# Recognition of a MarR family transcriptional regulator by an antibody Fv

The starting design was a 238-residue antibody Fv, modelled against a MarR family transcriptional regulator from Pseudomonadota. It sat across a group of target helices and an adjoining loop.

Target sequence: MSTGFYKTMPEVDGRKRCVVGIRGQTEDPAYPVDIWFDSLKSVANVLSIENQQLLKIIAEYEPKTITELAALTGRAVSNVSRTLKTLKKYDLVTLIRSKNTLSARINHQEFVVVINNEK

Starting design: VH: EVQLLESGGGLVQPGGSLRLSCAASGFTSRVIGESWVRQAPGKGLEWVSSIDSKSGGTYYADSVKGRFTISRDNSKNTLYLQMNSLRAEDTAVYYCARSSLGDDRPVGGLDVWGQGTTVTVSS VL: QAVLTQPASLSASPGASASLTCTLRSGISVGDYNIYWYQQKPGSPPQYLLRYSSDSDKQQGSGVPSRFSGSKDASANAGILLISGLQSEDEADYYCMIINGFIPVFGGGTKLTVL

Here is the predicted structure of the unmutated complex.
Amino acid sequence: MSTGFYKTMPEVDGRKRCVVGIRGQTEDPAYPVDIWFDSLKSVANVLSIENQQLLKIIAEYEPKTITELAALTGRAVSNVSRTLKTLKKYDLVTLIRSKNTLSARINHQEFVVVINNEK
Amino acid sequence: EVQLLESGGGLVQPGGSLRLSCAASGFTSRVIGESWVRQAPGKGLEWVSSIDSKSGGTYYADSVKGRFTISRDNSKNTLYLQMNSLRAEDTAVYYCARSSLGDDRPVGGLDVWGQGTTVTVSS
Amino acid sequence: QAVLTQPASLSASPGASASLTCTLRSGISVGDYNIYWYQQKPGSPPQYLLRYSSDSDKQQGSGVPSRFSGSKDASANAGILLISGLQSEDEADYYCMIINGFIPVFGGGTKLTVL
Repeated sequence: MSTGFYKTMPEVDGRKRCVVGIRGQTEDPAYPVDIWFDSLKSVANVLSIENQQLLKIIAEYEPKTITELAALTGRAVSNVSRTLKTLKKYDLVTLIRSKNTLSARINHQEFVVVINNEK
Repeated sequence: EVQLLESGGGLVQPGGSLRLSCAASGFTSRVIGESWVRQAPGKGLEWVSSIDSKSGGTYYADSVKGRFTISRDNSKNTLYLQMNSLRAEDTAVYYCARSSLGDDRPVGGLDVWGQGTTVTVSS
Repeated sequence: QAVLTQPASLSASPGASASLTCTLRSGISVGDYNIYWYQQKPGSPPQYLLRYSSDSDKQQGSGVPSRFSGSKDASANAGILLISGLQSEDEADYYCMIINGFIPVFGGGTKLTVL
């Protein structure tokens, strides 16, 4: 039966887990995939330790501007902005515009990468 | 305006222990982190340890990892550095410093420094 | 290889300008980092001077004279501290710093002599 009913991944302590799929390596997943990547290498690049730390800072400090986020990380605004555009492309952050300022909000706190080698 | 004052330095034998304190007073503008930075006689500045103000996450230089512990008592507005298994190369003036976002343009670096406390490790 | 490299010493005359460099190692780019500068006089703690990221994103420390300014030289992969109108009290050690992976990293410092 190929109906449109999908199981949602159970929450842990009220936290939703983002299901990450890899094209060609995630087949018939038990839960719907939230974010698709082309390769495990691209997952490692986008969810690098540095980018995970940036996401954690955004969640913990809720900086009001990209300039504040840059100061929190010690990185130049242009560098942080490029990273945020990449993270936005993968739906890992949302950019919020307020008058003359831009801020970021994280979309996910926990990730599950699904690799299924049955085919 | 914030003022930082270190204490607890002194003369200690190799293998000994000391506990440094850094008392803060005055106005504090959105503190994001606190650090210990040391300076050996005639040498430059060397970062030792930091604590994140929000998460309480701690960071250590490889040279002190496992021997030093940074901590904070928020009720006393005081930063600590517990130094164990001291070695001659730990001889230095130890400064505490704060990182803040400020009120206007963000700073982010070590923008407020204490006067320093001297630690001498000598056999 | 040291993350930040500063010349050990620099001399300049009163009223002249001094340009102090802070070179980042290969593999990291000055364009990606905030550059922090500190002044330290003998027997005193370091004092924060300024942060420079770009002409539109910089911050001067409280009470720091406007004759102190920051810049970057992308071709040399370096941060620069410019001190114009040198005065005798500017004789000091100067340190640059970046935050790399949430860890402050200092340069070796430059002793500025005003003769």

Residues are numbered sequentially along each chain, without an antibody numbering scheme. All structures and binding effects described here came from computation, and none was measured.

The heavy chain covered a mostly helical surface. Heavy-chain I32, D52 and K54 gathered around target Y61, while heavy-chain I32 and L101 lay against target L72. Heavy-chain P106 rested on target T67 and E68, and heavy-chain R30 formed a salt bridge with that glutamate.

The light chain followed the target loop from G74 to A76, where light-chain N34 and D32 made backbone hydrogen bonds. Light-chain D32 also hydrogen-bonded to target N79 and formed a salt bridge with target R82. Light-chain Y33 leaned on target R75, light-chain I99 on target G74, and light-chain F102 on target Q53 and I57. Each subsequent design added one substitution to the current lead, initially the starting design, and was compared with it.

## Light-chain N34Q

The predicted effect of light-chain N34Q on binding was a gain. In CDR-L1, the asparagine had rested against target G74 and shared a backbone hydrogen bond with it. Glutamine preserved those interactions, made contact with target R75 and hydrogen-bonded to its backbone. The extra methylene probably let the amide reach a main-chain partner beyond the range of asparagine. This design became the current lead.

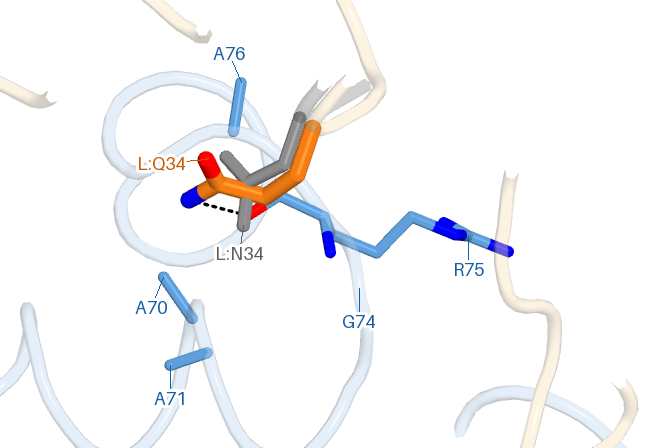
Light-chain N34Q near target G74, R75 and A76, with the old side chain in gray, the new one in orange and target residues in blue. Only one of the repeated predictions is pictured each time, with dashes for its possible hydrogen bonds; the description keeps to bonds found in a majority of the models.

## Light-chain G101N

With light-chain G101N, predicted binding was essentially unaffected. The CDR-L3 glycine had only grazed target Q53, and asparagine brushed target E50 and Q53 without forming a hydrogen bond. The added amide apparently found no firm partner in this setting, and the substitution was not kept.

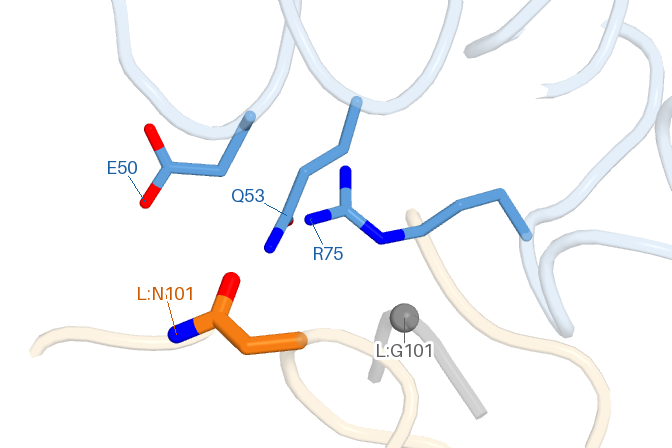
Light-chain G101N with target E50, Q53 and R75.

## Heavy-chain D52N

Heavy-chain D52N yielded a binder computed to be about equivalent to the current lead. The CDR-H2 aspartate had lain against target Y61 and hydrogen-bonded to it, but its negative charge sat close to that of target E60. Neutral asparagine kept the tyrosine interactions and hydrogen-bonded to E60 as well. Heavy-chain S55 also met target E60, and light-chain I99 met target T73. The contacts did not explain why this apparently better arrangement brought no gain. Aspartate was retained.

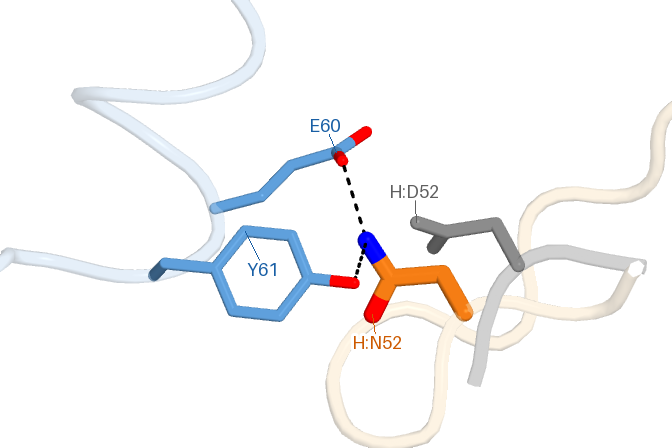
Heavy-chain D52N beside target E60 and Y61.

## Heavy-chain G57S

When heavy-chain G57S was introduced, modelled binding was left essentially unchanged. This CDR-H2 glycine had no consistent target contact, whereas serine hydrogen-bonded to target K56. A bond to a flexible lysine may do little more than replace its interactions with water. The current lead stood.

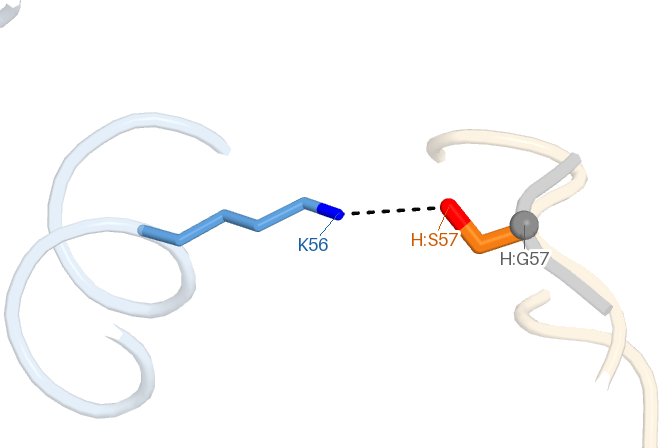
Heavy-chain G57S and target K56.

## Light-chain I99K

The light-chain I99K design was predicted to bind more tightly than the current lead. In that lead, the CDR-L3 isoleucine had made only glancing contact with target T73 and G74. Lysine settled against G74 and hydrogen-bonded to the backbone of target A71 and L72. Nearby, light-chain G101 gained a main-chain hydrogen bond with target T73.

These target residues lie where a helix ends and the loop begins. Carbonyl oxygens in a helix's last turn often lack partners, so a long side chain with a positively charged donor plausibly suited the site. The current lead now carried light-chain N34Q/I99K.

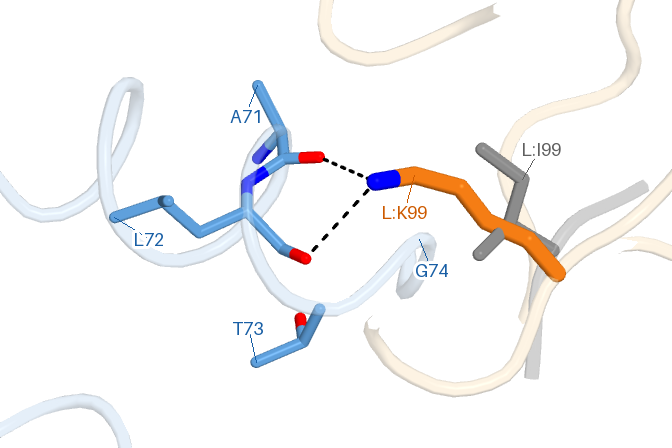
Light-chain I99K with target A71, L72, T73 and G74.

## Heavy-chain Y59R

Heavy-chain Y59R was expected to leave the Fv about as able to bind as before. The CDR-H2 tyrosine had skimmed target K56, and arginine made no lasting contact. Elsewhere, light-chain F102 gained contact with target Q53 and T73. Hydrogen bonds were lost between heavy-chain K54 and target Y61, light-chain K99 and target A71, and light-chain G101 and target T73. These shifts may have offset one another, and the substitution was set aside.

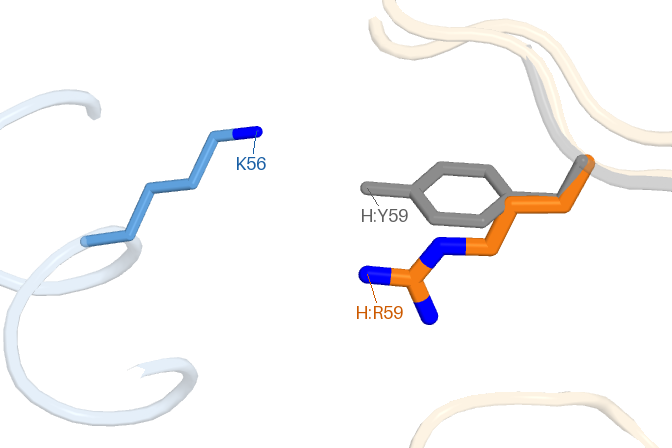
Heavy-chain Y59R and target K56.

## Light-chain G101N on the N34Q/I99K background

The binding prediction for light-chain G101N on this background was a gain. Glycine had offered only its backbone hydrogen bond with target T73. Asparagine kept that bond, hydrogen-bonded to target Q53 and fitted against target I57. Heavy-chain S53 also gained a backbone hydrogen bond to target Y61, although heavy-chain R30 came near the like charge of target K64.

The same substitution had been neutral before light-chain I99K was present. A reasonable inference is that the lysine helped seat CDR-L3 where the new amide could find a partner. Light-chain N34Q/I99K/G101N became the current lead.

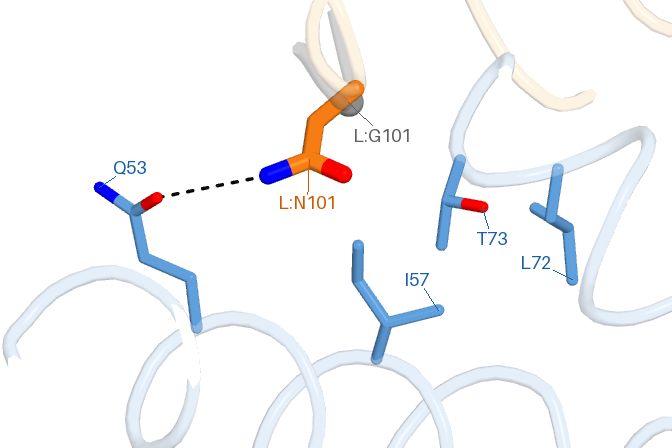
Light-chain G101N among target Q53, I57, L72 and T73.

## Heavy-chain I32F

With heavy-chain I32F, predicted binding suffered. The CDR-H1 isoleucine had nestled against target Y61 and L72, with a backbone hydrogen bond to Y61. Phenylalanine preserved these interactions and also reached target I57, but its surroundings changed. Heavy-chain R30 lost its salt bridge with target E68, along with its proximity to target K64, and heavy-chain P106 replaced heavy-chain L101 against target L72.

The larger ring probably disturbed an already fitted patch, at a cost that a new hydrogen bond from light-chain Y36 to the target A71 backbone did not repay. Isoleucine stayed.

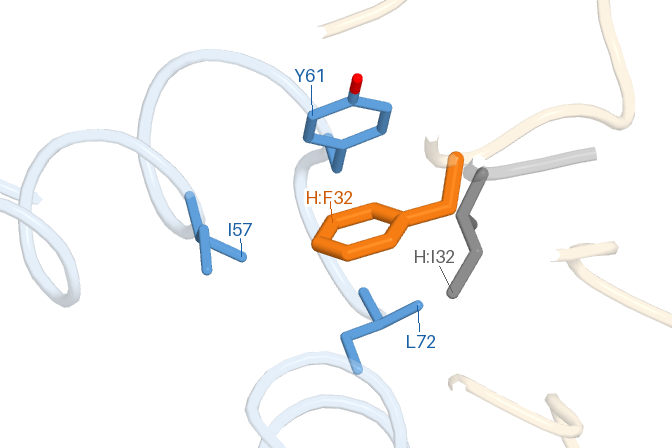
Heavy-chain I32F with target I57, Y61 and L72.

## Heavy-chain P106S

Heavy-chain P106S gave a binder of about the same computed strength as the current lead. The CDR-H3 proline had lain across target T67, E68 and A71, whereas serine only brushed the latter two. Heavy-chain S53 also lost its backbone hydrogen bond to target Y61. The proline's contacts thus seemed to contribute less than their extent suggested. Serine was not carried forward.

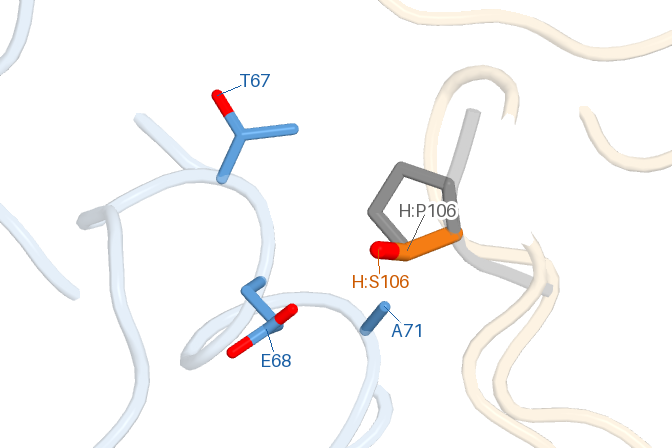
Heavy-chain P106S near target T67, E68 and A71.

## Light-chain Y33A

Introducing light-chain Y33A left modelled binding much as it was. In the current lead, this CDR-L1 tyrosine only skirted target G74, R75 and A76, and alanine kept faint contact with G74 and A76. Light-chain D32 lost its hydrogen bond to target N79 without evident cost. The ring appeared dispensable, but the current lead was unchanged.

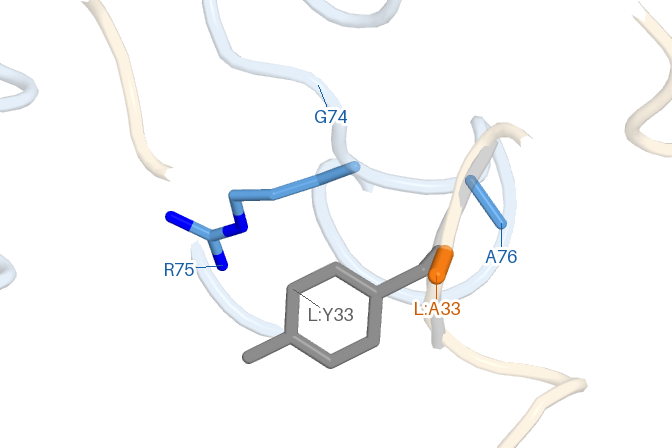
Light-chain Y33A beside target G74, R75 and A76.

## Light-chain D57G

The light-chain D57G design was predicted to be on par with the current lead. The CDR-L2 aspartate had made marginal contact with target T67 and V77. Glycine had no persistent partner, while light-chain S53 came to rest on target A76. The position seemed peripheral to recognition, and the substitution was not adopted.

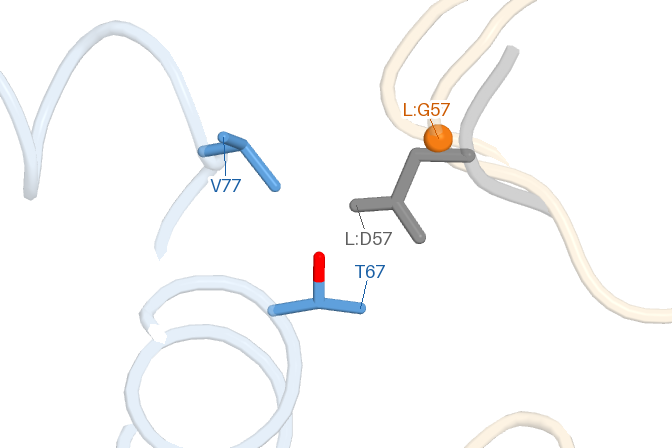
Light-chain D57G with target T67 and V77.

## Heavy-chain D52F

Heavy-chain D52F was expected to leave the Fv less able to bind. Phenylalanine removed the like charge near target E60 and still lay against target Y61, but gave up the hydrogen bond to it. Heavy-chain K54 also lost its backbone bond to that tyrosine, and light-chain N101 lost its hold on target Q53 and I57. New contacts of heavy-chain S55 with target E60, and of light-chain F102 with target Q53, apparently did not compensate.

Aspartate and asparagine had both hydrogen-bonded to target Y61, which suggested that a compact polar group mattered more here than charge. The current lead was kept.

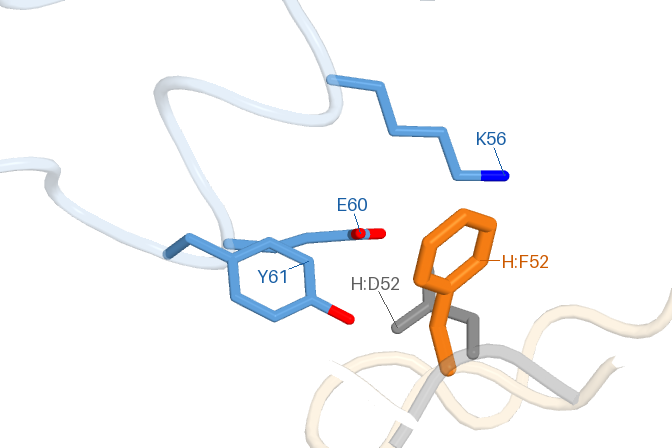
Heavy-chain D52F with target K56, E60 and Y61.

## Light-chain Y33F

The binding prediction for light-chain Y33F was no appreciable change. Phenylalanine grazed target G74, R75 and A76 just as tyrosine had. Together with the alanine result, this implied that neither the hydroxyl nor the ring contributed much. Tyrosine remained.

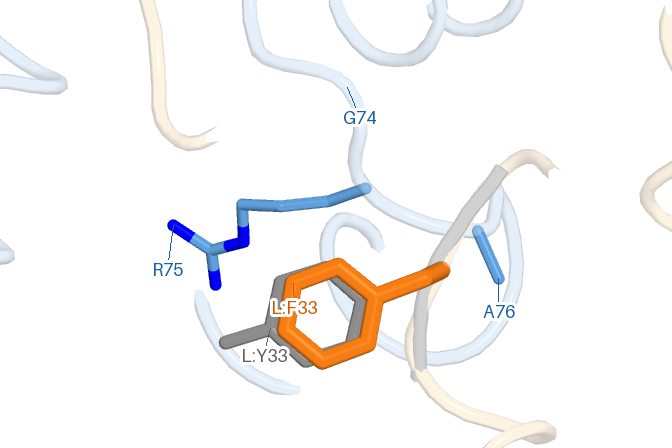
Light-chain Y33F beside target G74, R75 and A76.

## Light-chain N101R

With light-chain N101R, computed binding weakened. Like asparagine, arginine hydrogen-bonded to target Q53, touched target I57 and kept the backbone bond with target T73. It also lay against Q53. However, light-chain F102 lost contact with target I57, and heavy-chain S53 lost its backbone bond to target Y61. The longer side chain may have displaced the neighbouring phenylalanine, though its own contacts did not explain the loss. Asparagine was retained.

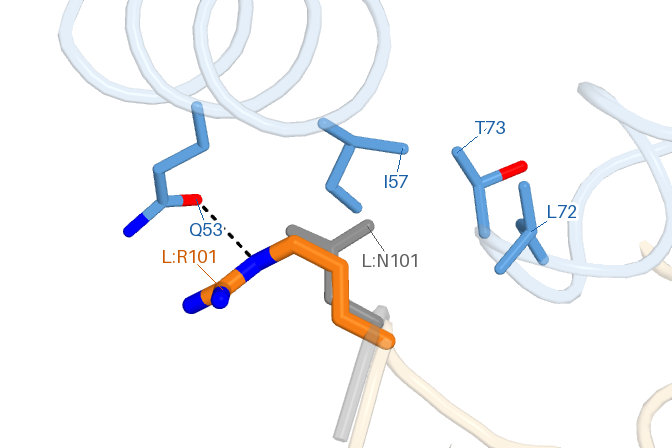
Light-chain N101R among target Q53, I57, L72 and T73.

## Heavy-chain D52N on the light-chain N34Q/I99K/G101N background

Heavy-chain D52N, applied to this lead, again yielded a binder of about equal predicted strength. Asparagine replaced the like-charge approach to target E60 with a hydrogen bond and preserved the interactions with target Y61. Its neutrality on both backgrounds suggested that the repulsion carried little net cost. Aspartate stayed in place.

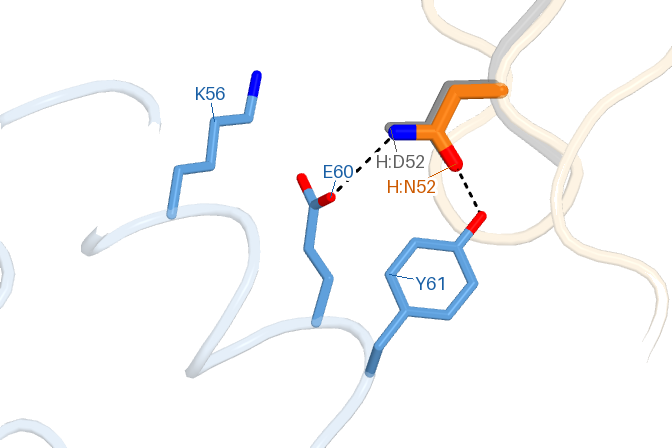
Heavy-chain D52N with target K56, E60 and Y61.

## Light-chain K99F

When light-chain K99F was introduced, predicted binding was greatly weakened. In the current lead, lysine had hydrogen-bonded to the backbone of target L72 and lain along target T73 and G74. Phenylalanine kept only the G74 contact. Heavy-chain S53 and K54 lost their backbone bonds to target Y61, and heavy-chain R30 moved away from target K64.

Light-chain Y33 gained contact with target R75, as did light-chain F102 with target Q53 and T73, but these seemed a poor exchange. Like the original isoleucine, phenylalanine had no side-chain donor for the helix end, which probably explained why both fared worse than lysine. The substitution was discarded.

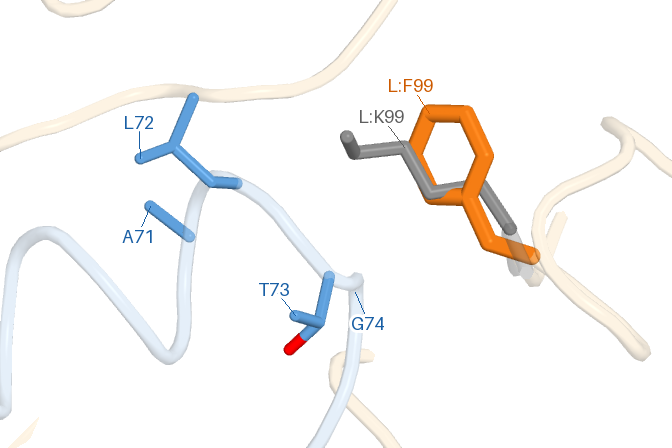
Light-chain K99F with target A71, L72, T73 and G74.

## The final design and the target's preferences

The best design carried light-chain N34Q/I99K/G101N with an unchanged heavy chain. It was predicted to bind far better than the starting design, and its interface was modelled with confidence.

Final design: VH: EVQLLESGGGLVQPGGSLRLSCAASGFTSRVIGESWVRQAPGKGLEWVSSIDSKSGGTYYADSVKGRFTISRDNSKNTLYLQMNSLRAEDTAVYYCARSSLGDDRPVGGLDVWGQGTTVTVSS VL: QAVLTQPASLSASPGASASLTCTLRSGISVGDYQIYWYQQKPGSPPQYLLRYSSDSDKQQGSGVPSRFSGSKDASANAGILLISGLQSEDEADYYCMIKNNFIPVFGGGTKLTVL

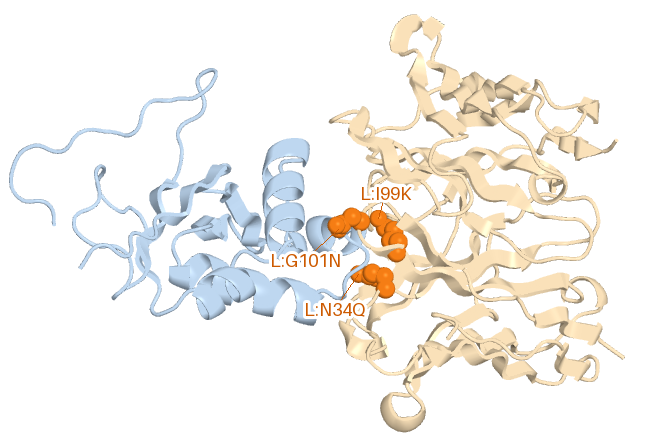
The whole final complex, with the target in pale blue, the binder in pale orange and the side chains of light-chain N34Q/I99K/G101N as orange spheres.

The predictions favored hydrogen bonds to the target's backbone where the helix opens into a loop, from L72 to A76. Lysine suited light-chain position 99, and glutamine supplied the reach at light-chain position 34. With that lysine present, asparagine at light-chain position 101 engaged target Q53 and I57 and outperformed both glycine and arginine. Around target Y61 and L72, the models preferred aliphatic isoleucine at heavy-chain position 32 and a small hydrogen-bonding residue, aspartate or asparagine, at heavy-chain position 52.

Salt bridges from heavy-chain R30 to target E68 and from light-chain D32 to target R82 were also part of the final interface, as were the nonpolar contacts of heavy-chain L101 and light-chain F102, though no substitution tested these residues. Changes at heavy-chain positions 57, 59 and 106 and light-chain positions 33 and 57 made little computed difference. The predictions argued against added bulk at heavy-chain positions 32 and 52, against arginine at light-chain position 101, and most strongly against exchanging the donor at light-chain position 99 for an aromatic ring.